Interviewer: What is the target, and where does the binder sit?

Designer: It is the glutaredoxin-like protein DUF836 from Spiribacter. An antibody Fv is modelled against one of its helices and the neighbouring strands and loops. All structures and outcomes here come from computational prediction, not measurement.

Interviewer: This is the target sequence: MSLVRFYTTSGCRLCDEAYALLVPVARRRGVDIECVDIMDDPQAEATYAESIPVIDCDARADVLRWPFDTASLYRYLP

And this is the starting Fv: VH: QVELVQSGAEVKKPGESLKISCKGSGYTFTVYLIGWVRQAPGKGLEWMGEILPYNSFTEYSPSFQGQVTISADKSISTAYLQWSSLKASDTAMYYCARGDYMKPGLNYWGQGTLVTVSS VL: DIALTQPASVSGSPGQSITISCTGTSSDAGFWRRISWYQQHPGKAPKLMIYEVSKRPSGVSNRFSGSKSGNTASLTISGLQAEDEADYYCSSYRNAGGIWVFGGGTKLTVL

Structure prediction before any mutation:
Amino acid sequence: MSLVRFYTTSGCRLCDEAYALLVPVARRRGVDIECVDIMDDPQAEATYAESIPVIDCDARADVLRWPFDTASLYRYLP
Amino acid sequence: QVELVQSGAEVKKPGESLKISCKGSGYTFTVYLIGWVRQAPGKGLEWMGEILPYNSFTEYSPSFQGQVTISADKSISTAYLQWSSLKASDTAMYYCARGDYMKPGLNYWGQGTLVTVSS
Amino acid sequence: DIALTQPASVSGSPGQSITISCTGTSSDAGFWRRISWYQQHPGKAPKLMIYEVSKRPSGVSNRFSGSKSGNTASLTISGLQAEDEADYYCSSYRNAGGIWVFGGGTKLTVL
């Protein structure tokens, strides 16, 4: 699996920090990141509005929720 | 408002070192990738590499790996492009550019730094 | 390799519509979803006109539109104006290695 979704929105400082942690790990694992602005996706907004940033991927049944660190990202990503 | 301001034009000789700068303002500098783009006179745009200042994660185009150093100073919100030994073929306009990770594309550009390397 | 090919030049008269093509060989669907277009006037930095194939940043005229079909992306400028005379570059981001790719550029002349 080479694609993960990063749920975020504009002005989310925690999301910006989470993205900064995600980028190097994703690049090392060869995983592509798709950013989803929850304000543009009513289903994502309904699901995650109070819990962003969130990461998911199709290979897993669970999502990864903030807070997380580099070690958590390596364990989660394929 | 996001702004990228670059250092001024440079006239250098082959073999000299050079470090040019790109200062970002109006946003949280550390959490956005900032990249460098070369444009030789009369030529197109070439991506050179990028840095994420938060953790100094740096990635280079294969064409520029080992030819330049990209760095950043978080305390003054400034990214750098550096040569240890300039060549005449380094004569070009150099732009810094920043994207928005939610809306892919290079939507903010510095004004450019013209570097001229001649004997 | 993942080159993006553009015509060297195109021309049109004021009020006409013109289209600039951008063709490549990448089989990565993500590459073709991340196509962007830049306008560059002489002596100026490039300006983002289109991102994600067809989306316009705030402040970009709706005379500029983008599309794709197969391995070809297109920028269309309607109601051509003198100030549209510039160089135009298509670009995308390679999935592996995080590498931006630019087309060779197209000079638009408004006659």
């Amino acid at each position: 699996m080479s694609l993960v979704r990063f749920y975020t929105t504009s002005g989310c400082r925690l999301c910006d920090e989470a993205y900064a942690l995600l980028v190097p790990v994703a690049r090392r694992r060869g995983v592509d990141i798709e950013c989803v602005d929850i304000m543009d996706d009513p289903q994502a907004e309904a699901t995650y509005a109070e819990s962003i940033p969130v990461i998911d991927c199709d290979a897993r049944a669970d999502v990864l929720r903030w807070p997380f660190d580099t070690a958590s990202l390596y364990r989660y990503l394929p | 408002q996001v702004e990228l301001v670059q250092s001024g034009a440079e006239v250098k000789k082959p073999g000299e070192s050079l470090k040019i700068s790109c200062k970002g303002s109006g946003y949280t500098f550390t959490v956005y990738l900032i990249g460098w783009v070369r444009q030789a006179p009369g030529k197109g745009l070439e991506w050179m590499g990028e840095i994420l200042p938060y953790n100094s994660f740096t990635e280079y185009s294969p064409s520029f790996q080992g030819q330049v150093t990209i760095s950043a100073d978080k305390s003054i919100s400034t990214a750098y492009l550096q040569w240890s030994s300039l060549k005449a073929s380094d004569t070009a306009m150099y732009y810094c550019a920043r994207g928005d990770y939610m809306k892919p594309g290079l939507n903010y550009w510095g004004q450019g730094t013209l570097v001229t390397v001649s004997s | 390799d993942i080159a993006l090919t553009q015509p060297a030049s195109v021309s049109g008269s004021p009020g006409q519509s013109i289209t600039i093509s951008c063709t490549g060989t990448s089989s990565d669907a993500g590459f073709w979803r991340r196509i962007s277009w830049y306008q560059q006037h002489p002596g100026k930095a490039p300006k983002l006109m289109i991102y994600e194939v067809s989306k316009r940043p705030s402040g970009v005229s709706n005379r500029f539109s983008g599309s794709k079909s197969g391995n070809t992306a297109s920028l269309t400028i309607s109601g051509l104006q003198a100030e549209d005379e510039a160089d135009y570059y298509c670009s995308s981001y390679r999935n592996a290695g995080g590498i931006w790719v630019f087309g060779g550029g197209t000079k638009l002349t408004v006659l």

How do we refer to residues?

Designer: HC and LC mark the binder's heavy and light chains, each numbered sequentially rather than by an antibody scheme. Every variant is made from the template, the best design so far.

Interviewer: The first variant combines HC Leu33 to Phe, HC Leu52 to Phe, LC Gly30 to Arg and LC Arg33 to His. What happens?

Designer: The modelled interaction gets stronger, and this becomes the template. The pose shifts. HC Leu33 only grazed target Val23 and Arg27, while HC Leu52 lay against Ala20. Now both rings meet target Tyr19, and the Ala20 contact remains. LC Arg30 reaches target Leu3 and Asp32, where glycine made no lasting contact, and LC position 33 stays out of the interface. Aromatic packing may help, but no single replacement can take the credit.

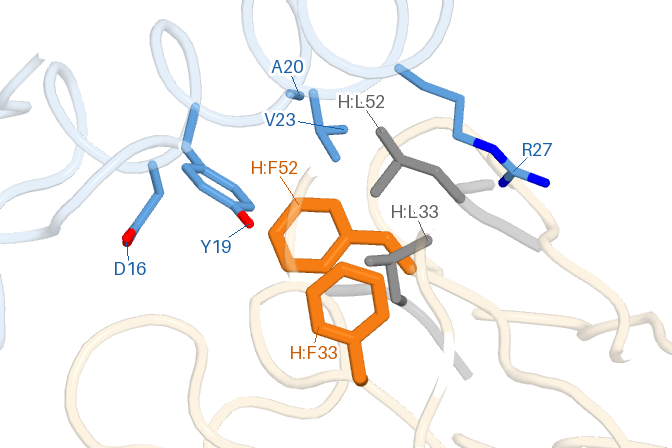
HC Leu52 to Phe and Leu33 to Phe, with old side chains gray, new ones orange, and target residues including Tyr19 and Ala20 blue. Dashes in these pictures mark polar contacts in a single prediction; a bond that most other predictions lack is treated as absent in the text.

Interviewer: What about HC Val31 to Thr?

Designer: The predicted interaction is essentially unchanged, so valine stays. These similarly sized side chains both rest against target Asp16 from CDR-H1.

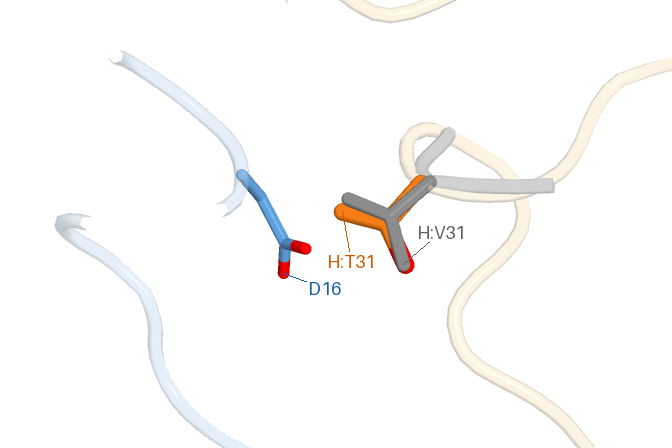
HC Val31 to Thr, beside target Asp16.

Interviewer: And HC Glu59 to Arg?

Designer: The modelled interaction gets much weaker, and glutamate is kept. In CDR-H2 it forms a salt bridge with target Arg27. Reversing the charge probably brings repulsion, though the variant has no reliable pose to inspect.

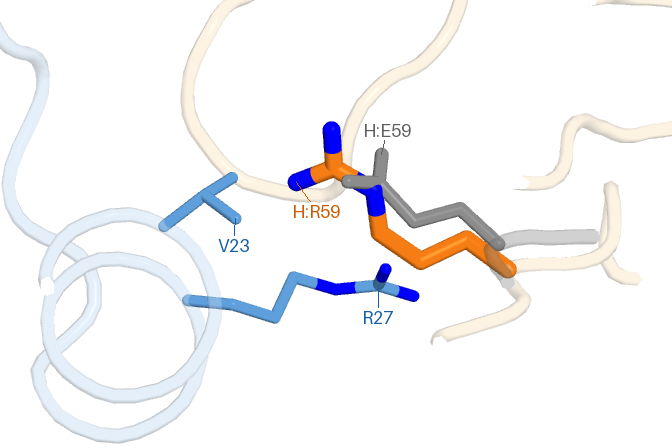
HC Glu59 to Arg, overlaid on the template's pose near target Val23 and Arg27.

Interviewer: How does LC Arg94 to Asn fare?

Designer: It strengthens the modelled interaction and joins the template. This CDR-L3 arginine only brushed target Asp32, and asparagine makes no consistent contact. Elsewhere, LC Tyr93 gains a hydrogen bond to target Arg27, while LC Arg30 loses one to the backbone of target Asp32. The contacts don't clearly explain the gain.

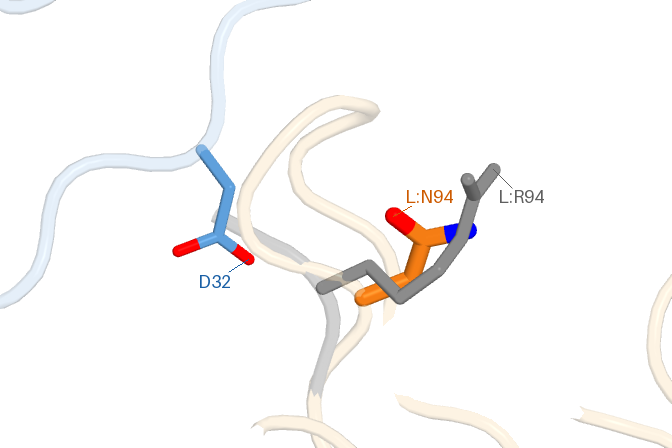
LC Arg94 to Asn, near target Asp32.

Interviewer: What does HC Tyr101 to Met do?

Designer: It greatly weakens the predicted interaction, so tyrosine stays. From CDR-H3, the ring nestles against target Phe6, Tyr19 and Cys35, and the residue hydrogen-bonds to Asp16. Methionine keeps only Tyr19 and Cys35, and the pose shifts. A flexible chain seems a poor substitute for a ring with a polar tip.

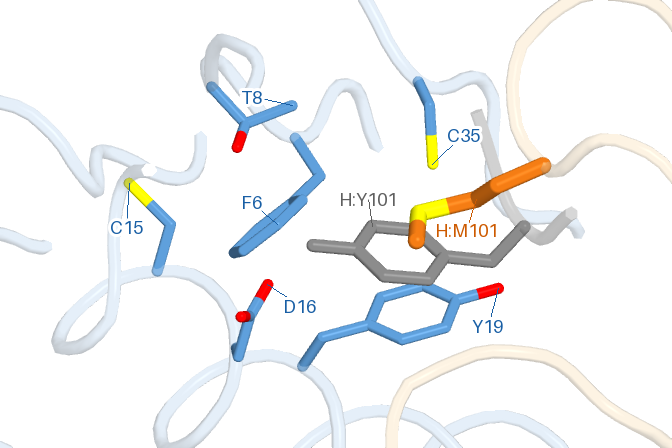
HC Tyr101 to Met, among target Phe6, Asp16, Tyr19 and Cys35.

Interviewer: And LC Ala96 to Tyr?

Designer: The modelled interaction gets weaker, leaving the template as it is. Alanine touches target Gly30 and Asp32, but tyrosine touches only Gly30, and neighbouring LC Asn95 loses its backbone hydrogen bond to target Arg27. The bulk may keep CDR-L3 from settling closely.

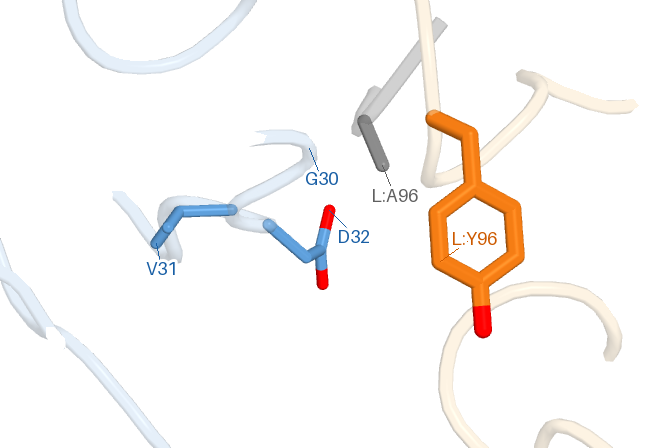
LC Ala96 to Tyr, beside target Gly30, Val31 and Asp32.

Interviewer: What comes of LC Arg34 to His?

Designer: A weaker predicted interaction, so arginine remains. Its salt bridge from CDR-L1 to target Asp32 disappears, as does one from LC Arg30. Histidine, shorter and mostly neutral, is probably a poorer partner for that carboxylate.

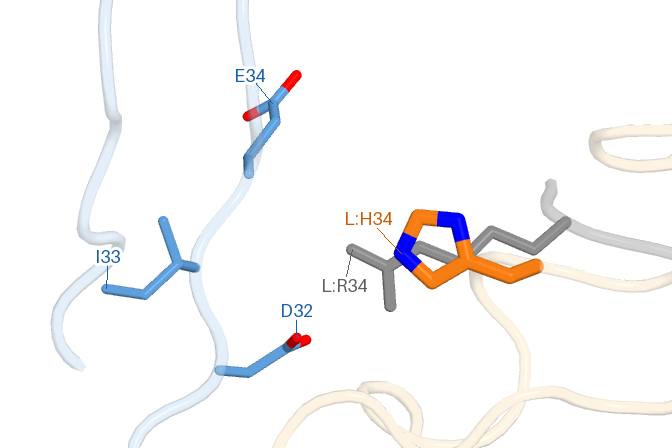
LC Arg34 to His, near target Asp32, Ile33 and Glu34.

Interviewer: How about HC Tyr101 to Leu?

Designer: The modelled interaction becomes far weaker, and the variant is dropped. Of tyrosine's target partners, leucine retains only Tyr19. Hydrophobic character alone appears insufficient here.

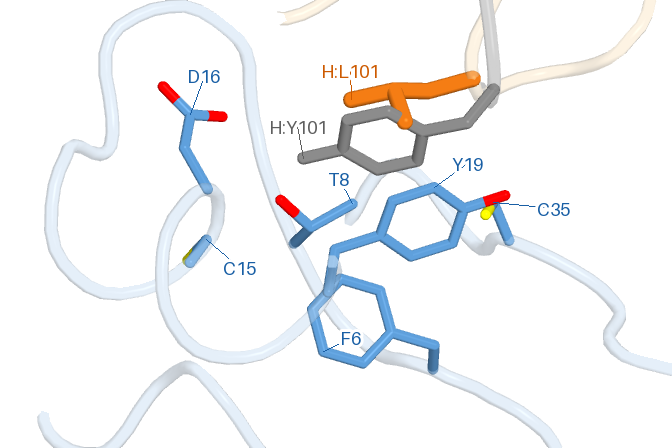
HC Tyr101 to Leu, among target Phe6, Asp16, Tyr19 and Cys35.

Interviewer: What about combining HC Val31 to Ala, HC Glu59 to Asp, HC Tyr101 to Phe and LC Gly97 to Glu?

Designer: Together they make the predicted interaction much weaker, and none is kept. In the template, HC Val31 touches target Asp16, while HC Glu59 and LC Gly97 just skim target Arg27. Phenylalanine lacks tyrosine's hydroxyl, which could cost the hydrogen bond to Asp16. But the variant cannot be placed with confidence, and the replacements' effects cannot be separated.

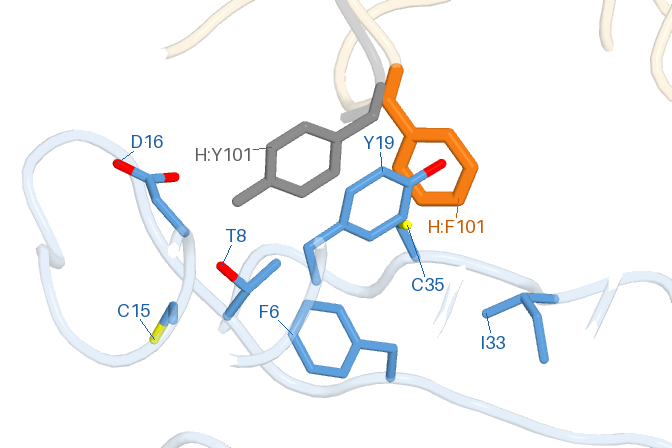
HC Tyr101 to Phe, overlaid on the template's pose among target Phe6, Asp16, Tyr19 and Cys35.

Interviewer: And HC Asn55 to Glu?

Designer: The modelled interaction weakens sharply, so asparagine stays. This CDR-H2 residue sits against target Ala20 and hydrogen-bonds to its backbone. Glutamate instead meets target Pro24 and forms a salt bridge with Arg28, while nearby aromatic contacts rearrange. Its side chain cannot donate a hydrogen bond, which may matter more than the new charge pair.

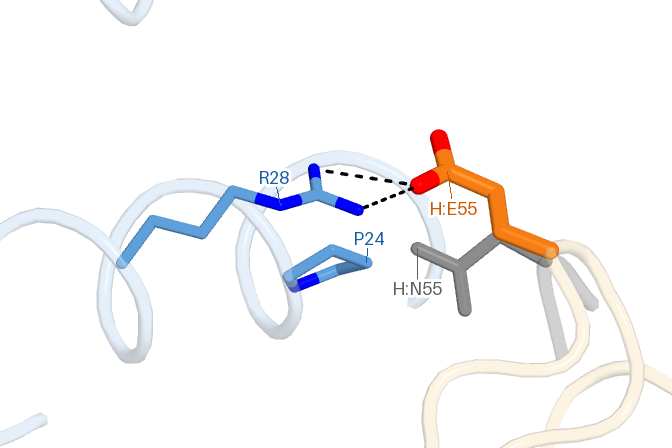
HC Asn55 to Glu, with the template overlaid on the variant's pose near target Pro24 and Arg28.

Interviewer: What does HC Met102 to Ile do?

Designer: The predicted interaction gets stronger, and isoleucine enters the template. It keeps methionine's contacts with target Thr8, Thr9 and Asp37, giving up Ser10. Meanwhile, HC Tyr101 gains a hydrogen bond to target Thr8, and HC Lys103 settles against target Asp37. The stiffer, branched side chain may position CDR-H3 better.

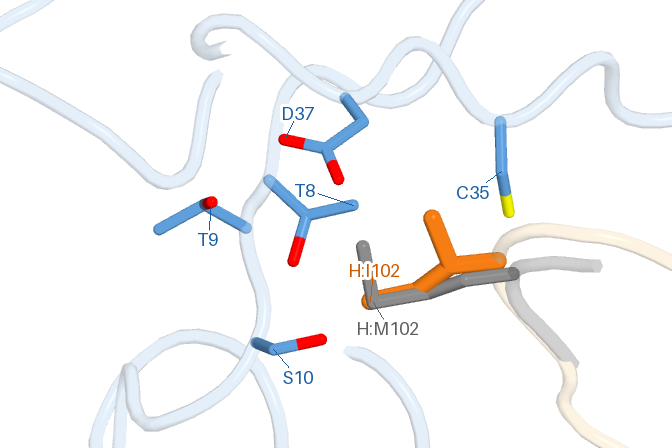
HC Met102 to Ile, beside target Thr8, Thr9, Ser10 and Asp37.

Interviewer: How does HC Tyr54 to Leu fare?

Designer: The modelled interaction holds about level, and tyrosine is retained. Its ring lies against target Glu17 and Ala20, which leucine merely grazes, so that packing seems to add little.

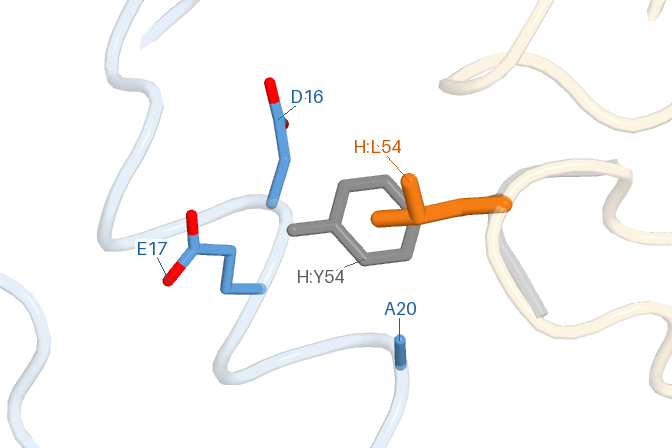
HC Tyr54 to Leu, near target Asp16, Glu17 and Ala20.

Interviewer: And HC Phe57 to Ile?

Designer: That weakens the predicted interaction, so phenylalanine stays. Its ring spans Val23, Pro24 and Arg27 on the target helix, whereas isoleucine reaches only Pro24. A broad, flat side chain probably covers this surface better.

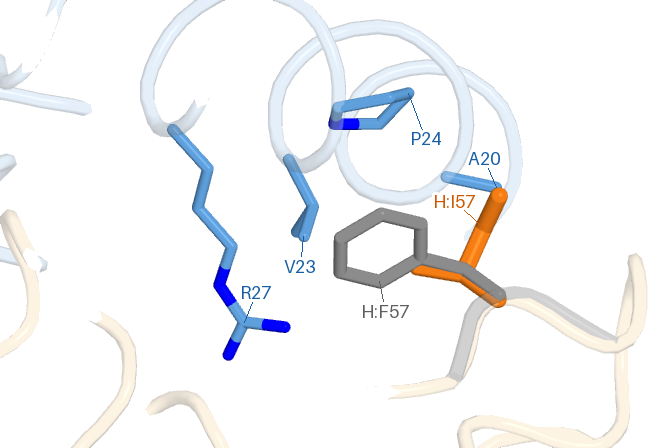
HC Phe57 to Ile, near target Val23, Pro24 and Arg27.

Interviewer: What does HC Tyr101 to Leu do with isoleucine now next door?

Designer: Again the modelled interaction gets far weaker, and tyrosine remains. No trustworthy pose emerges, but leucine presumably cannot replace the ring's packing or the hydrogen bonds to target Thr8 and Asp16.

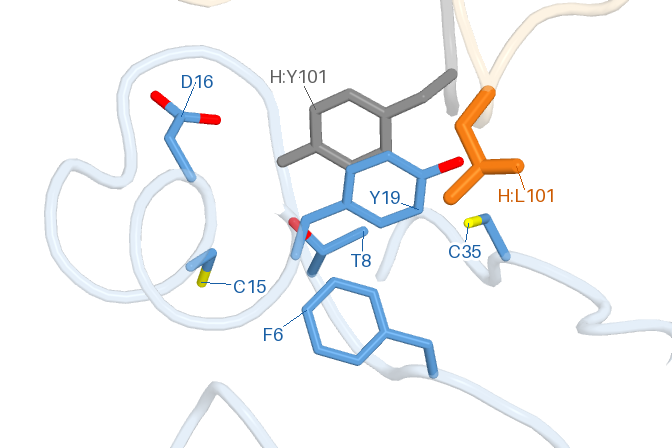
HC Tyr101 to Leu, overlaid on the template's pose among target Phe6, Thr8, Asp16 and Tyr19.

Interviewer: What about HC Phe33 to Tyr?

Designer: There is little change in the predicted interaction, so phenylalanine is kept. Tyrosine preserves the packing against target Tyr19 and adds a hydrogen bond to it, but HC Glu50 loses its salt bridge to target Arg27. The two may cancel.

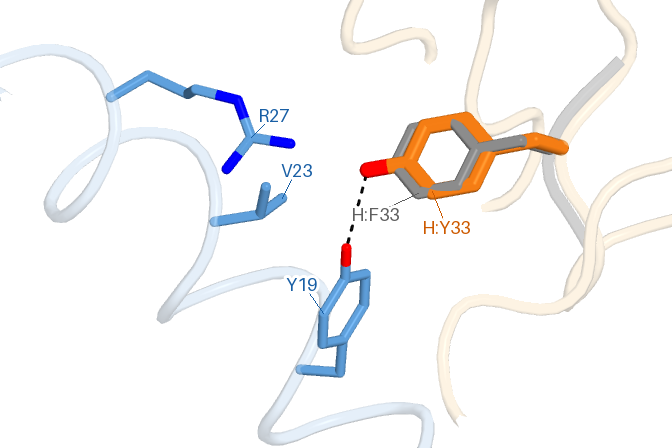
HC Phe33 to Tyr, near target Tyr19, Val23 and Arg27.

Interviewer: Which design comes out best?

Designer: The one carrying HC Phe33, Phe52 and Ile102 with LC Arg30, His33 and Asn94. Its modelled interaction is far stronger than the starting design's, and its interface is predicted with confidence.

Its sequence is: VH: QVELVQSGAEVKKPGESLKISCKGSGYTFTVYFIGWVRQAPGKGLEWMGEIFPYNSFTEYSPSFQGQVTISADKSISTAYLQWSSLKASDTAMYYCARGDYIKPGLNYWGQGTLVTVSS VL: DIALTQPASVSGSPGQSITISCTGTSSDARFWHRISWYQQHPGKAPKLMIYEVSKRPSGVSNRFSGSKSGNTASLTISGLQAEDEADYYCSSYNNAGGIWVFGGGTKLTVL

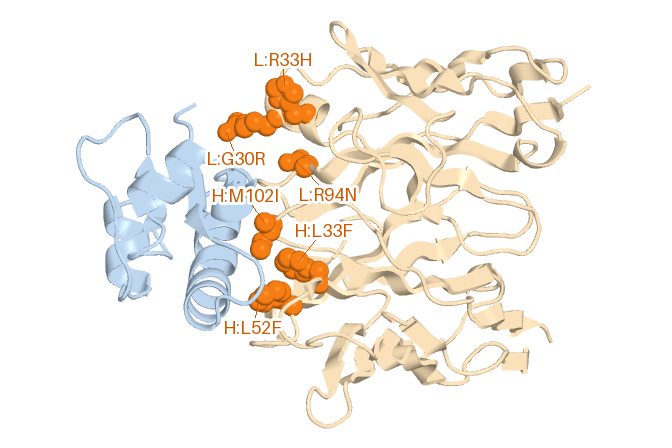
The whole final complex, with the target pale blue, the binder pale orange and side chains that differ from the start as orange spheres.

Interviewer: So what does this target want from a binder?

Designer: The predictions favor tyrosine at HC 101, packing against target Phe6, Tyr19 and Cys35 while hydrogen-bonding to Thr8 and Asp16, with isoleucine beside it at HC 102. Along the target helix, they favor phenylalanine at HC 57 and a backbone-binding asparagine at HC 55. Rings at HC 33 and 52 fit too, though they only arrived as part of a group. Charges are best matched, with HC Glu50 and Glu59 facing target Arg27 and LC Arg34 facing target Asp32. HC 31 and 54 show some tolerance. The predictions argue against methionine or leucine at HC 101, glutamate at HC 55, a smaller side chain at HC 57, positive charge at HC 59, losing the charge at LC 34, and bulk at LC 96.